User: What surface of TsaE, the bacterial tRNA threonylcarbamoyladenosine biosynthesis protein, does this 85-residue minibinder cover?

Target: MHLQLHTTSPEETEAYGARLARVLQPRTIVGLVGDLGAGKTCFVRGLATGLGIAPDEVHSPTFTLIAEYPGGRLPLYHIDLYRLEGAAIEELGLEEYLFGAGVSAIEWFRFLPSELMPEYMLVTIAFGAGDDERVLTFSARGERYEHILRALMSSRSSEET

Starting binder: QLPEEVMDKLMDVIFDNEFILYRKGTAEAVKKVVNEAIAILKKAGADPKVIKDFEDVLKKGGDKPAALSKLFLAQIFELMRKYQQ

Backbone model:
């Protein structure tokens, strides 16, 4: 199940992140796909906002691997696997984030073994025609995430941020 | 038009090849990814015009991996846009 949306500003991209976050449930995995500078961290700021976490606290975890934001409706884990390239992922103790009660937003999600992640939401962020334009593609894998995506579709017209 | 399973497979091509498409792909590696998507479309019996649009990525992208990746991704997202309608 897929949903494609267009955005014309970073603020609009954040707004869709916030709308998704409002319909997320405990133990949610969001894989983030896109080029450097496409807006993955911008989308995670949106997730944080929708969970009631201060967006100013959100910044790229590329050097830290994992950033934890416990203060909202659900804990938010922002994970960037770029530096690992698949090696030693099992030794990092990621199970507490992947199977915990929070929302895990994971950049370079492909580096996780597919056996660990049977169900997830994939958010692909691409450049559009204009400098600030983005194309967001939400892809649900599994029945739980299809329900989440349907909830997003029902709520998408109500945001003015 | 195309079954949702086919769109799932095409999105999986992007996901499985994120590193090649966005960071460190050679032109040869990116062309292989484009040809994988073309094979999926042919097996599904996709409209010849859609298949030609993906084949044109190979012609227009030449030996430039960034151009190949950009053109390929544009075709995938345009196909997704049409699928959603």
């Amino acid at each position: 199940m897929h949903l494609q949306l267009h955005t014309t500003s970073p603020e609009e991209t954040e707004a869709y992140g916030a709308r998704l976050a409002r319909v997320l449930q405990p133990r949610t995995i969001v894989g983030l796909v896109g080029d450097l500078g496409a807006g993955k961290t911008c989308f995670v700021r949106g997730l944080a906002t929708g969970l009631g976490i201060a967006p100013d606290e959100v910044h790229s975890p590329t050097f830290t691997l994992i950033a934890e934001y416990p203060g909202g409706r659900l804990p938010l884990y922002h994970i960037d696997l770029y530096r690992l390239e698949g090696a030693a992922i099992e030794e990092l103790g990621l199970e507490e984030y992947l199977f915990g009660a929070g929302v895990s937003a994971i950049e370079w999600f492909r580096f996780l073994p597919s056996e660990l992640m049977p169900e997830y939401m994939l958010v692909t962020i691409a450049f559009g025609a204009g400098d600030d334009e983005r194309v967001l593609t939400f892809s649900a894998r599994g029945e739980r995430y299809e329900h989440i995506l349907r909830a997003l579709m029902s709520s998408r017209s109500s945001e003015e941020t | 038009q195309l079954p949702e399973e086919v769109m799932d497979k095409l999105m999986d091509v992007i996901f499985d090849n994120e590193f090649i498409l966005y960071r460190k792909g050679t032109a040869e590696a990116v062309k292989k990814v484009v040809n994988e998507a073309i094979a999926i479309l042919k097996k599904a019996g996709a409209d010849p015009k859609v298949i030609k649009d993906f084949e044109d990525v190979l012609k227009k992208g030449g030996d430039k991996p960034a151009a190949l990746s950009k053109l390929f991704l544009a075709q995938i997202f345009e196909l997704m846009r049409k699928y959603q309608q």

Model: It lies across target strands bearing H2, Q4, L122, T124 and R141, a helical stretch from F109 to F111, and loops holding G34, D35, Y82 and W108. The binder meets them with its first and fourth helices. All structures and binding outcomes here come from computation, and none is measured. Each trial is compared with the baseline, the best design so far.

User: What would you expect F77Y with Y83S to do to binding?

Model: Probably weaken it. Binder F77, in helix 4, rests against target T124 and A126 and hydrogen-bonds to Q4 through its backbone, while binder Y83 has no steady partner. The variant cannot be placed reliably, so it is unclear whether the added hydroxyl or the lost ring matters more.

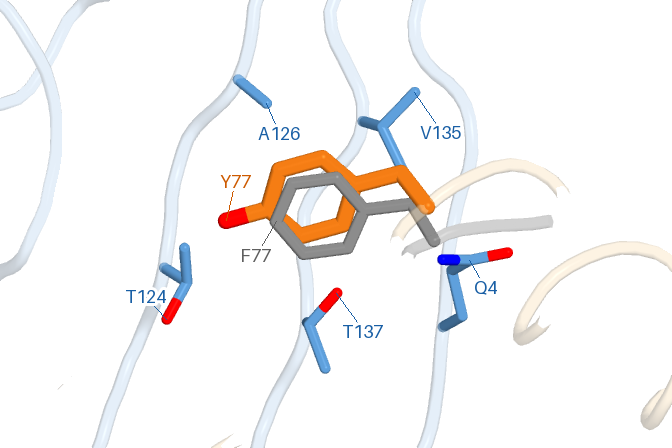
F77Y near target Q4, T124 and A126, with the old side chain gray, the new one orange and target residues blue. Throughout, dashed lines are the polar contacts of just the one model drawn; the text counts only contacts that most of the models share.

User: What's the verdict on M11G with Y22E?

Model: Very unfavourable, with far weaker predicted binding. Both sit in helix 1, where M11 touches target H2 and T137, and Y22 covers target G34 and D35. The variant's placement is uncertain, but glycine removes a hydrophobic side chain and may loosen the helix, while glutamate could be repelled by D35.

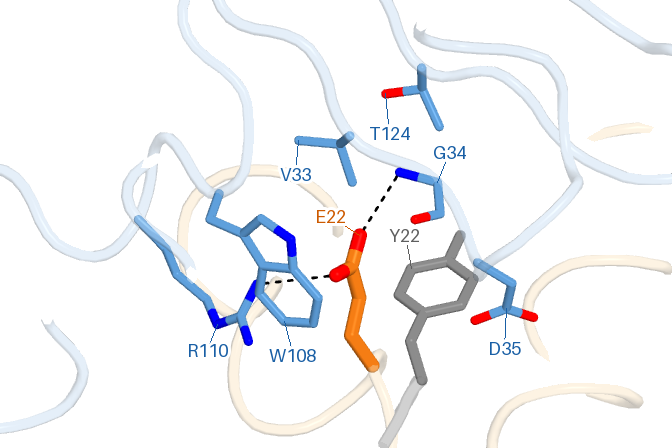
Y22E beside target V33, G34 and D35.

User: Is the variant with I14M and F15G worse than the baseline?

Model: Yes, it is predicted to be much worse. In helix 1, I14 only grazes target V33, whereas F15 nestles against target F109, R110 and L122. No dependable complex emerges. Glycine plausibly leaves that pocket empty, though the methionine's effect cannot be separated out.

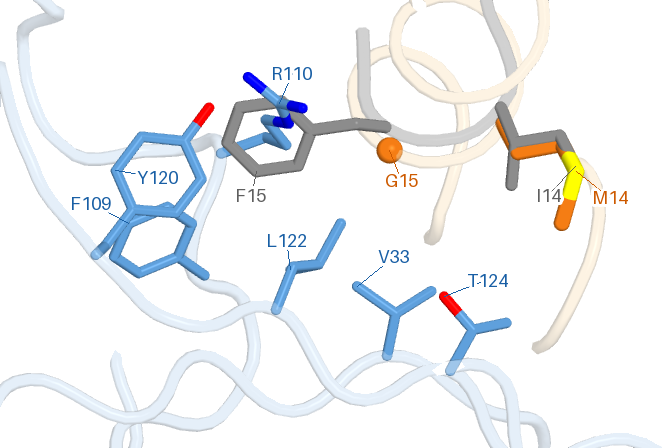
F15G and I14M near target V33, F109, R110 and L122.

User: Should I prioritize Y22H, K24D and M80Q together?

Model: No, predicted binding falls sharply. The smaller, more polar histidine replaces the ring over target G34 and D35, and glutamine replaces a methionine lying against target H2 and Q4. Binder K24, in a loop, has no lasting contact. Lost hydrophobic surface may be responsible, but the binding mode is too uncertain to tell.

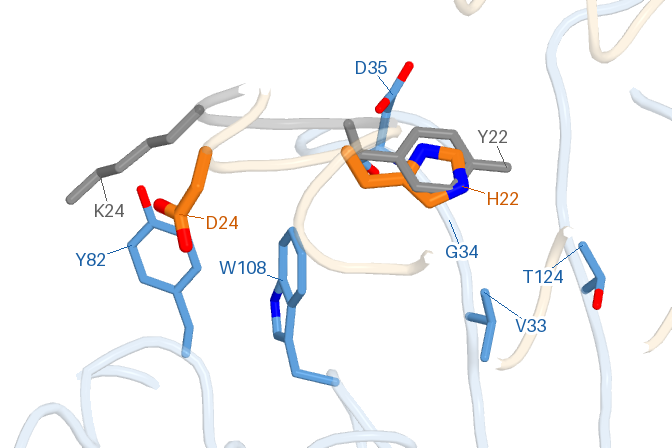
Y22H and K24D, with target G34, D35, Y82 and W108.

User: Evaluate E4D with F15L against the baseline.

Model: It probably outperforms it, and becomes the new baseline. Binder D4 keeps the hydrogen bond to the backbone of target M1, and the shorter acid no longer sits near the like charge of target E146. Binder L15 gives up close contact with F109 but stays against R110 and L122.

Elsewhere, binder D12 gains a salt bridge to target R110, M7 reaches H2, M11 shifts from H2 to L122, and M80 leaves Q4. Less repulsion or a better-seated helix could explain the gain.

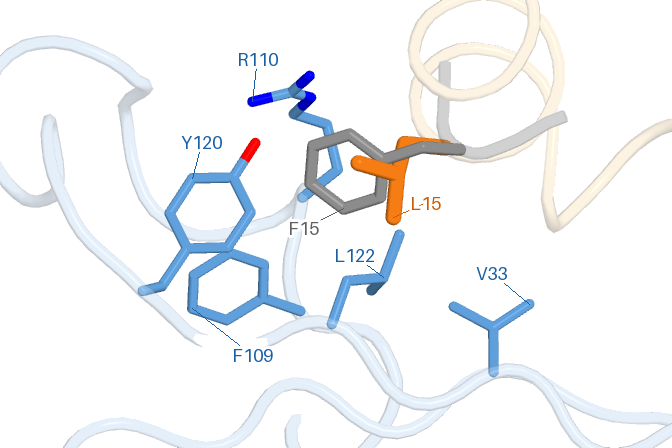
F15L among target F109, R110 and L122.

User: Is I14L with L15F an improvement or a regression?

Model: A large predicted regression. Binder L14 merely brushes target V33, as isoleucine does. The restored F15 touches target V33, R110 and L122, but binder D4 loses its bond to M1, M7 leaves H2 and D8 leaves R141, although M11 regains H2 and M80 regains Q4. The bulkier ring may displace the start of helix 1, but L14 could also contribute.

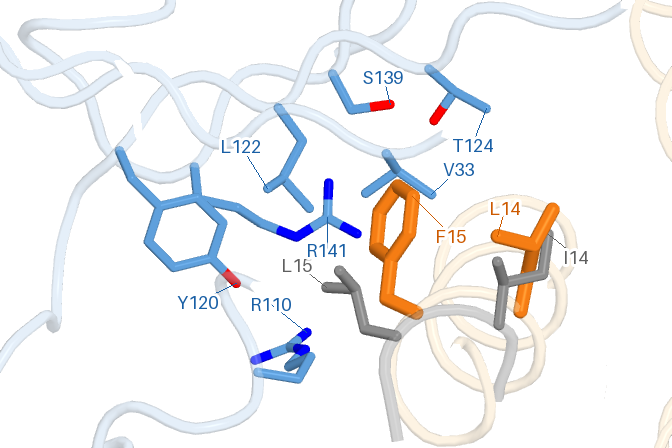
L15F and I14L near target V33, R110 and L122.

User: What would M7F with R23K do to binding, if anything?

Model: Probably nothing, so the baseline stays. Binder F7 still meets target H2, and K23, also long and positive, still lies along target Y82 and W108. Binder E18 gains a hydrogen bond to the backbone of target R110 while D12 loses its salt bridge to that arginine, changes that may offset each other.

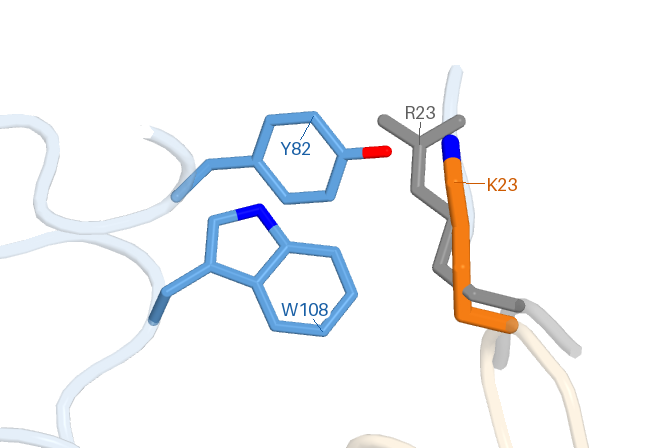
R23K beside target Y82 and W108.

User: What's the verdict on L15D with E18V?

Model: Strongly unfavourable in the prediction, with no trustworthy placement. Aspartate puts a charge where leucine meets target L122 and R110, and burying it probably costs more than the arginine could repay. Valine is shorter and less suited to a helix than binder E18, which reaches target V33 and W108.

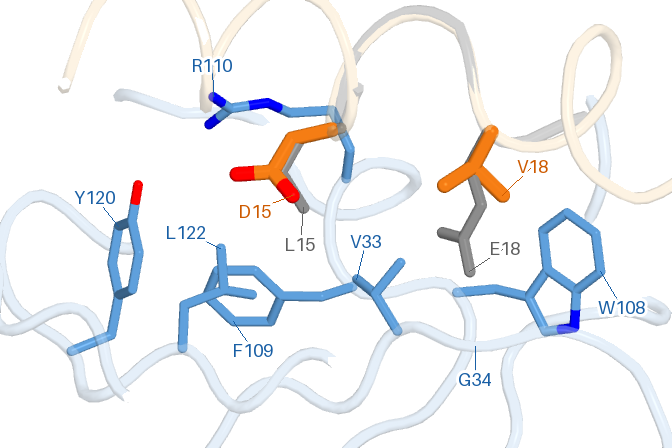
E18V and L15D laid onto the earlier design's pose, near target V33, W108, R110 and L122.

User: Is the variant with D4L, Y22F and F77Y worse than the baseline?

Model: Yes, it is predicted to be worse. Binder L4 touches target M1 but has no side-chain hydrogen bond to offer. F22 stays over target G34 and D35 and loses the tyrosine's contact with V33, while Y77 keeps the contacts of F77. The lost bond is a plausible cause, though F77Y also appears in the first trial's weaker variant.

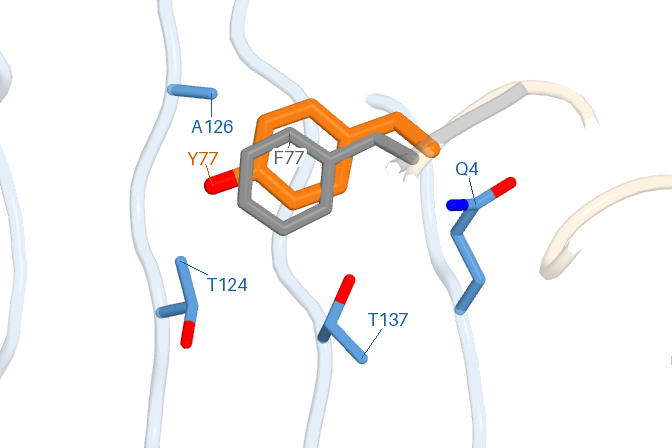
F77Y near target Q4, T124 and A126.

User: Should I prioritize E5K, K24G and F77N together?

Model: Yes, predicted binding rises, and this becomes the baseline. Binder positions 5 and 24 have no steady target contact before or after. N77 keeps the backbone hydrogen bond to target Q4 but leaves T124 and A126, while binder M80 regains Q4 and Y83 reaches H2. A smaller side chain may let helix 4 settle against the target's first strand, though the other substitutions could act indirectly.

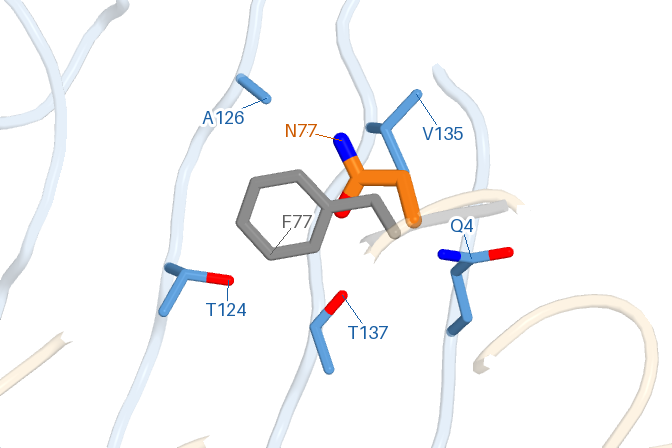
F77N with target Q4, T124 and A126.

User: Evaluate D16E with Q84S against the baseline.

Model: It probably underperforms by a wide margin. Binder D16 forms a salt bridge with target R110, but the longer E16 makes only a backbone hydrogen bond to it, and binder D12 loses its bridge there too. In helix 4, Q84 lies along target L3 and Q4 and bonds to the Q4 backbone, whereas serine hardly reaches H2 and Q4. Either loss could account for the drop.

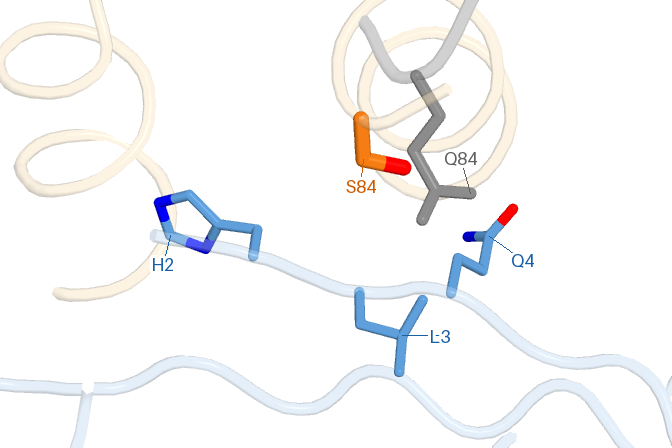
Q84S beside target H2, L3 and Q4.

User: Is F19P with Y83N an improvement or a regression?

Model: A predicted improvement, and the new baseline. Binder F19 touches target Y82 and W108, while P19 sits against W108 and F111. Binder N83 gives up the tyrosine's contact with target H2, L15 loses a contact with F109, and Q84 leaves L3. Proline usually strains a helix, though its compact ring may suit these aromatic neighbours. The contacts do not really explain the gain.

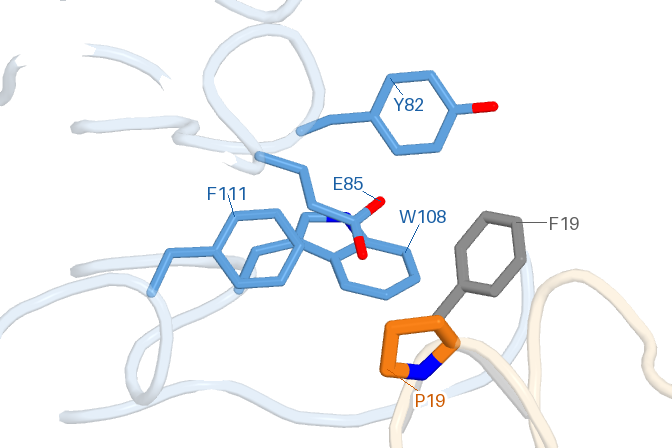
F19P among target Y82, W108 and F111.

User: What would you expect from D16E with E18N?

Model: Probably much weaker binding. Binder E16 trades the salt bridge with target R110 for contact with F111, and D12 again loses R110. Binder N18 bonds to the backbone of target F109 instead of resting on V33 and W108, while L15 slips off L122 and P19 off W108. Both D16E variants lose the R110 bridges, suggesting that aspartate's length matters, although neither isolates it.

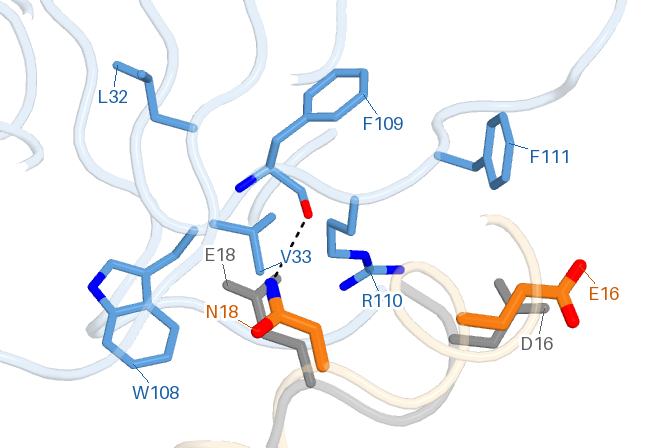
E18N and D16E near target V33, W108, F109, R110 and F111.

User: What's the verdict on D12E with Q84N?

Model: Unfavourable, with a steep predicted drop. Binder D12 bridges target R110 and R141, but E12 holds only R141. Binder N84 skims the target's first strand without glutamine's bond to the Q4 backbone, and D4 loses its bond to M1. Each substitution keeps its functional group, so the problem appears to be reach.

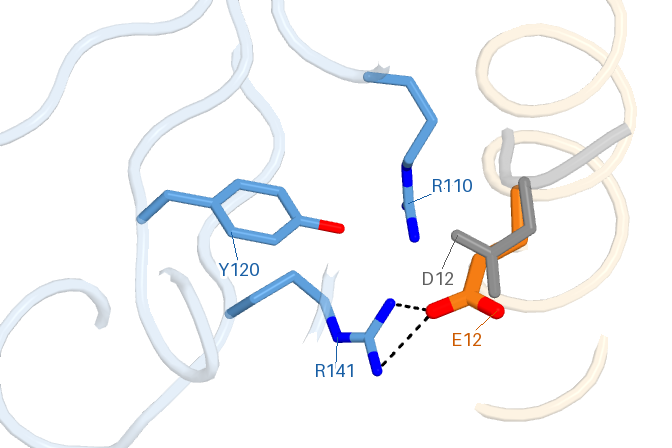
D12E near target R110 and R141.

User: Is the variant with V30G and K64D worse than the baseline?

Model: No, it is predicted to be about equivalent, and the baseline stays. Binder position 30, in helix 2, and position 64, in a loop, make no steady target contact in either form, which probably explains the indifference.

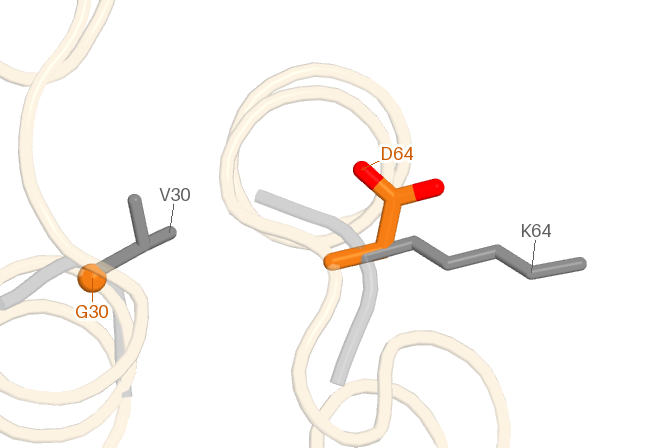
V30G and K64D, with no target residue close enough to be drawn.

User: Which design comes out best, and what does this target want?

Model: The best carries E4D, E5K, F15L, F19P, K24G, F77N and Y83N. It is predicted to bind far better than the start, with a confidently modelled interface.

Final binder: QLPDKVMDKLMDVILDNEPILYRGGTAEAVKKVVNEAIAILKKAGADPKVIKDFEDVLKKGGDKPAALSKLFLAQINELMRKNQQ

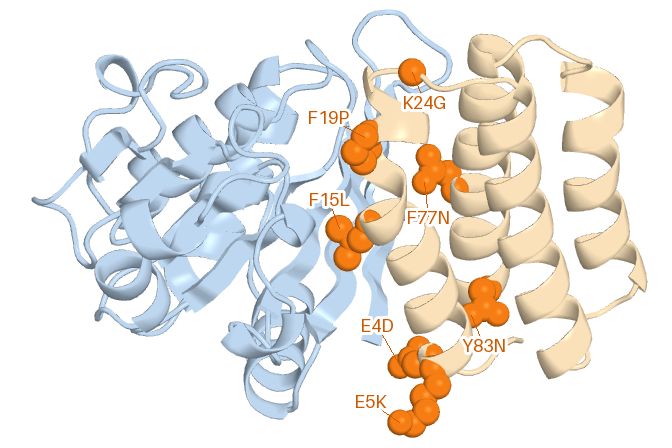
The final complex, with the target pale blue, the binder pale orange and side chains that differ from the start as orange spheres.

Model: Since the substitutions come in groups, preferences at single positions are inferences. In binder helix 1, the predictions favor short acids: D12 between target R110 and R141, D16 at R110, and D4 at the M1 backbone, with D8 bonding to H2. They favor a medium hydrophobic side chain, L15, against target L122, a long E18 beside V33 and W108, and Y22 over G34 and D35. Compact P19 fits by target W108 and F111, and a long positive residue at 23 lies along Y82, with arginine also pairing with E85.

In helix 4, they favor M80 against the target's first strand and Q84 long enough to bond to the Q4 backbone, while positions 77 and 83 need no aromatic ring. The changes to avoid are glycine at 11 or 15, aspartate at 15, probably phenylalanine at 15 and tyrosine at 77, histidine or glutamate at 22, longer acids at 12 or 16, and shorter side chains at 18 or 84.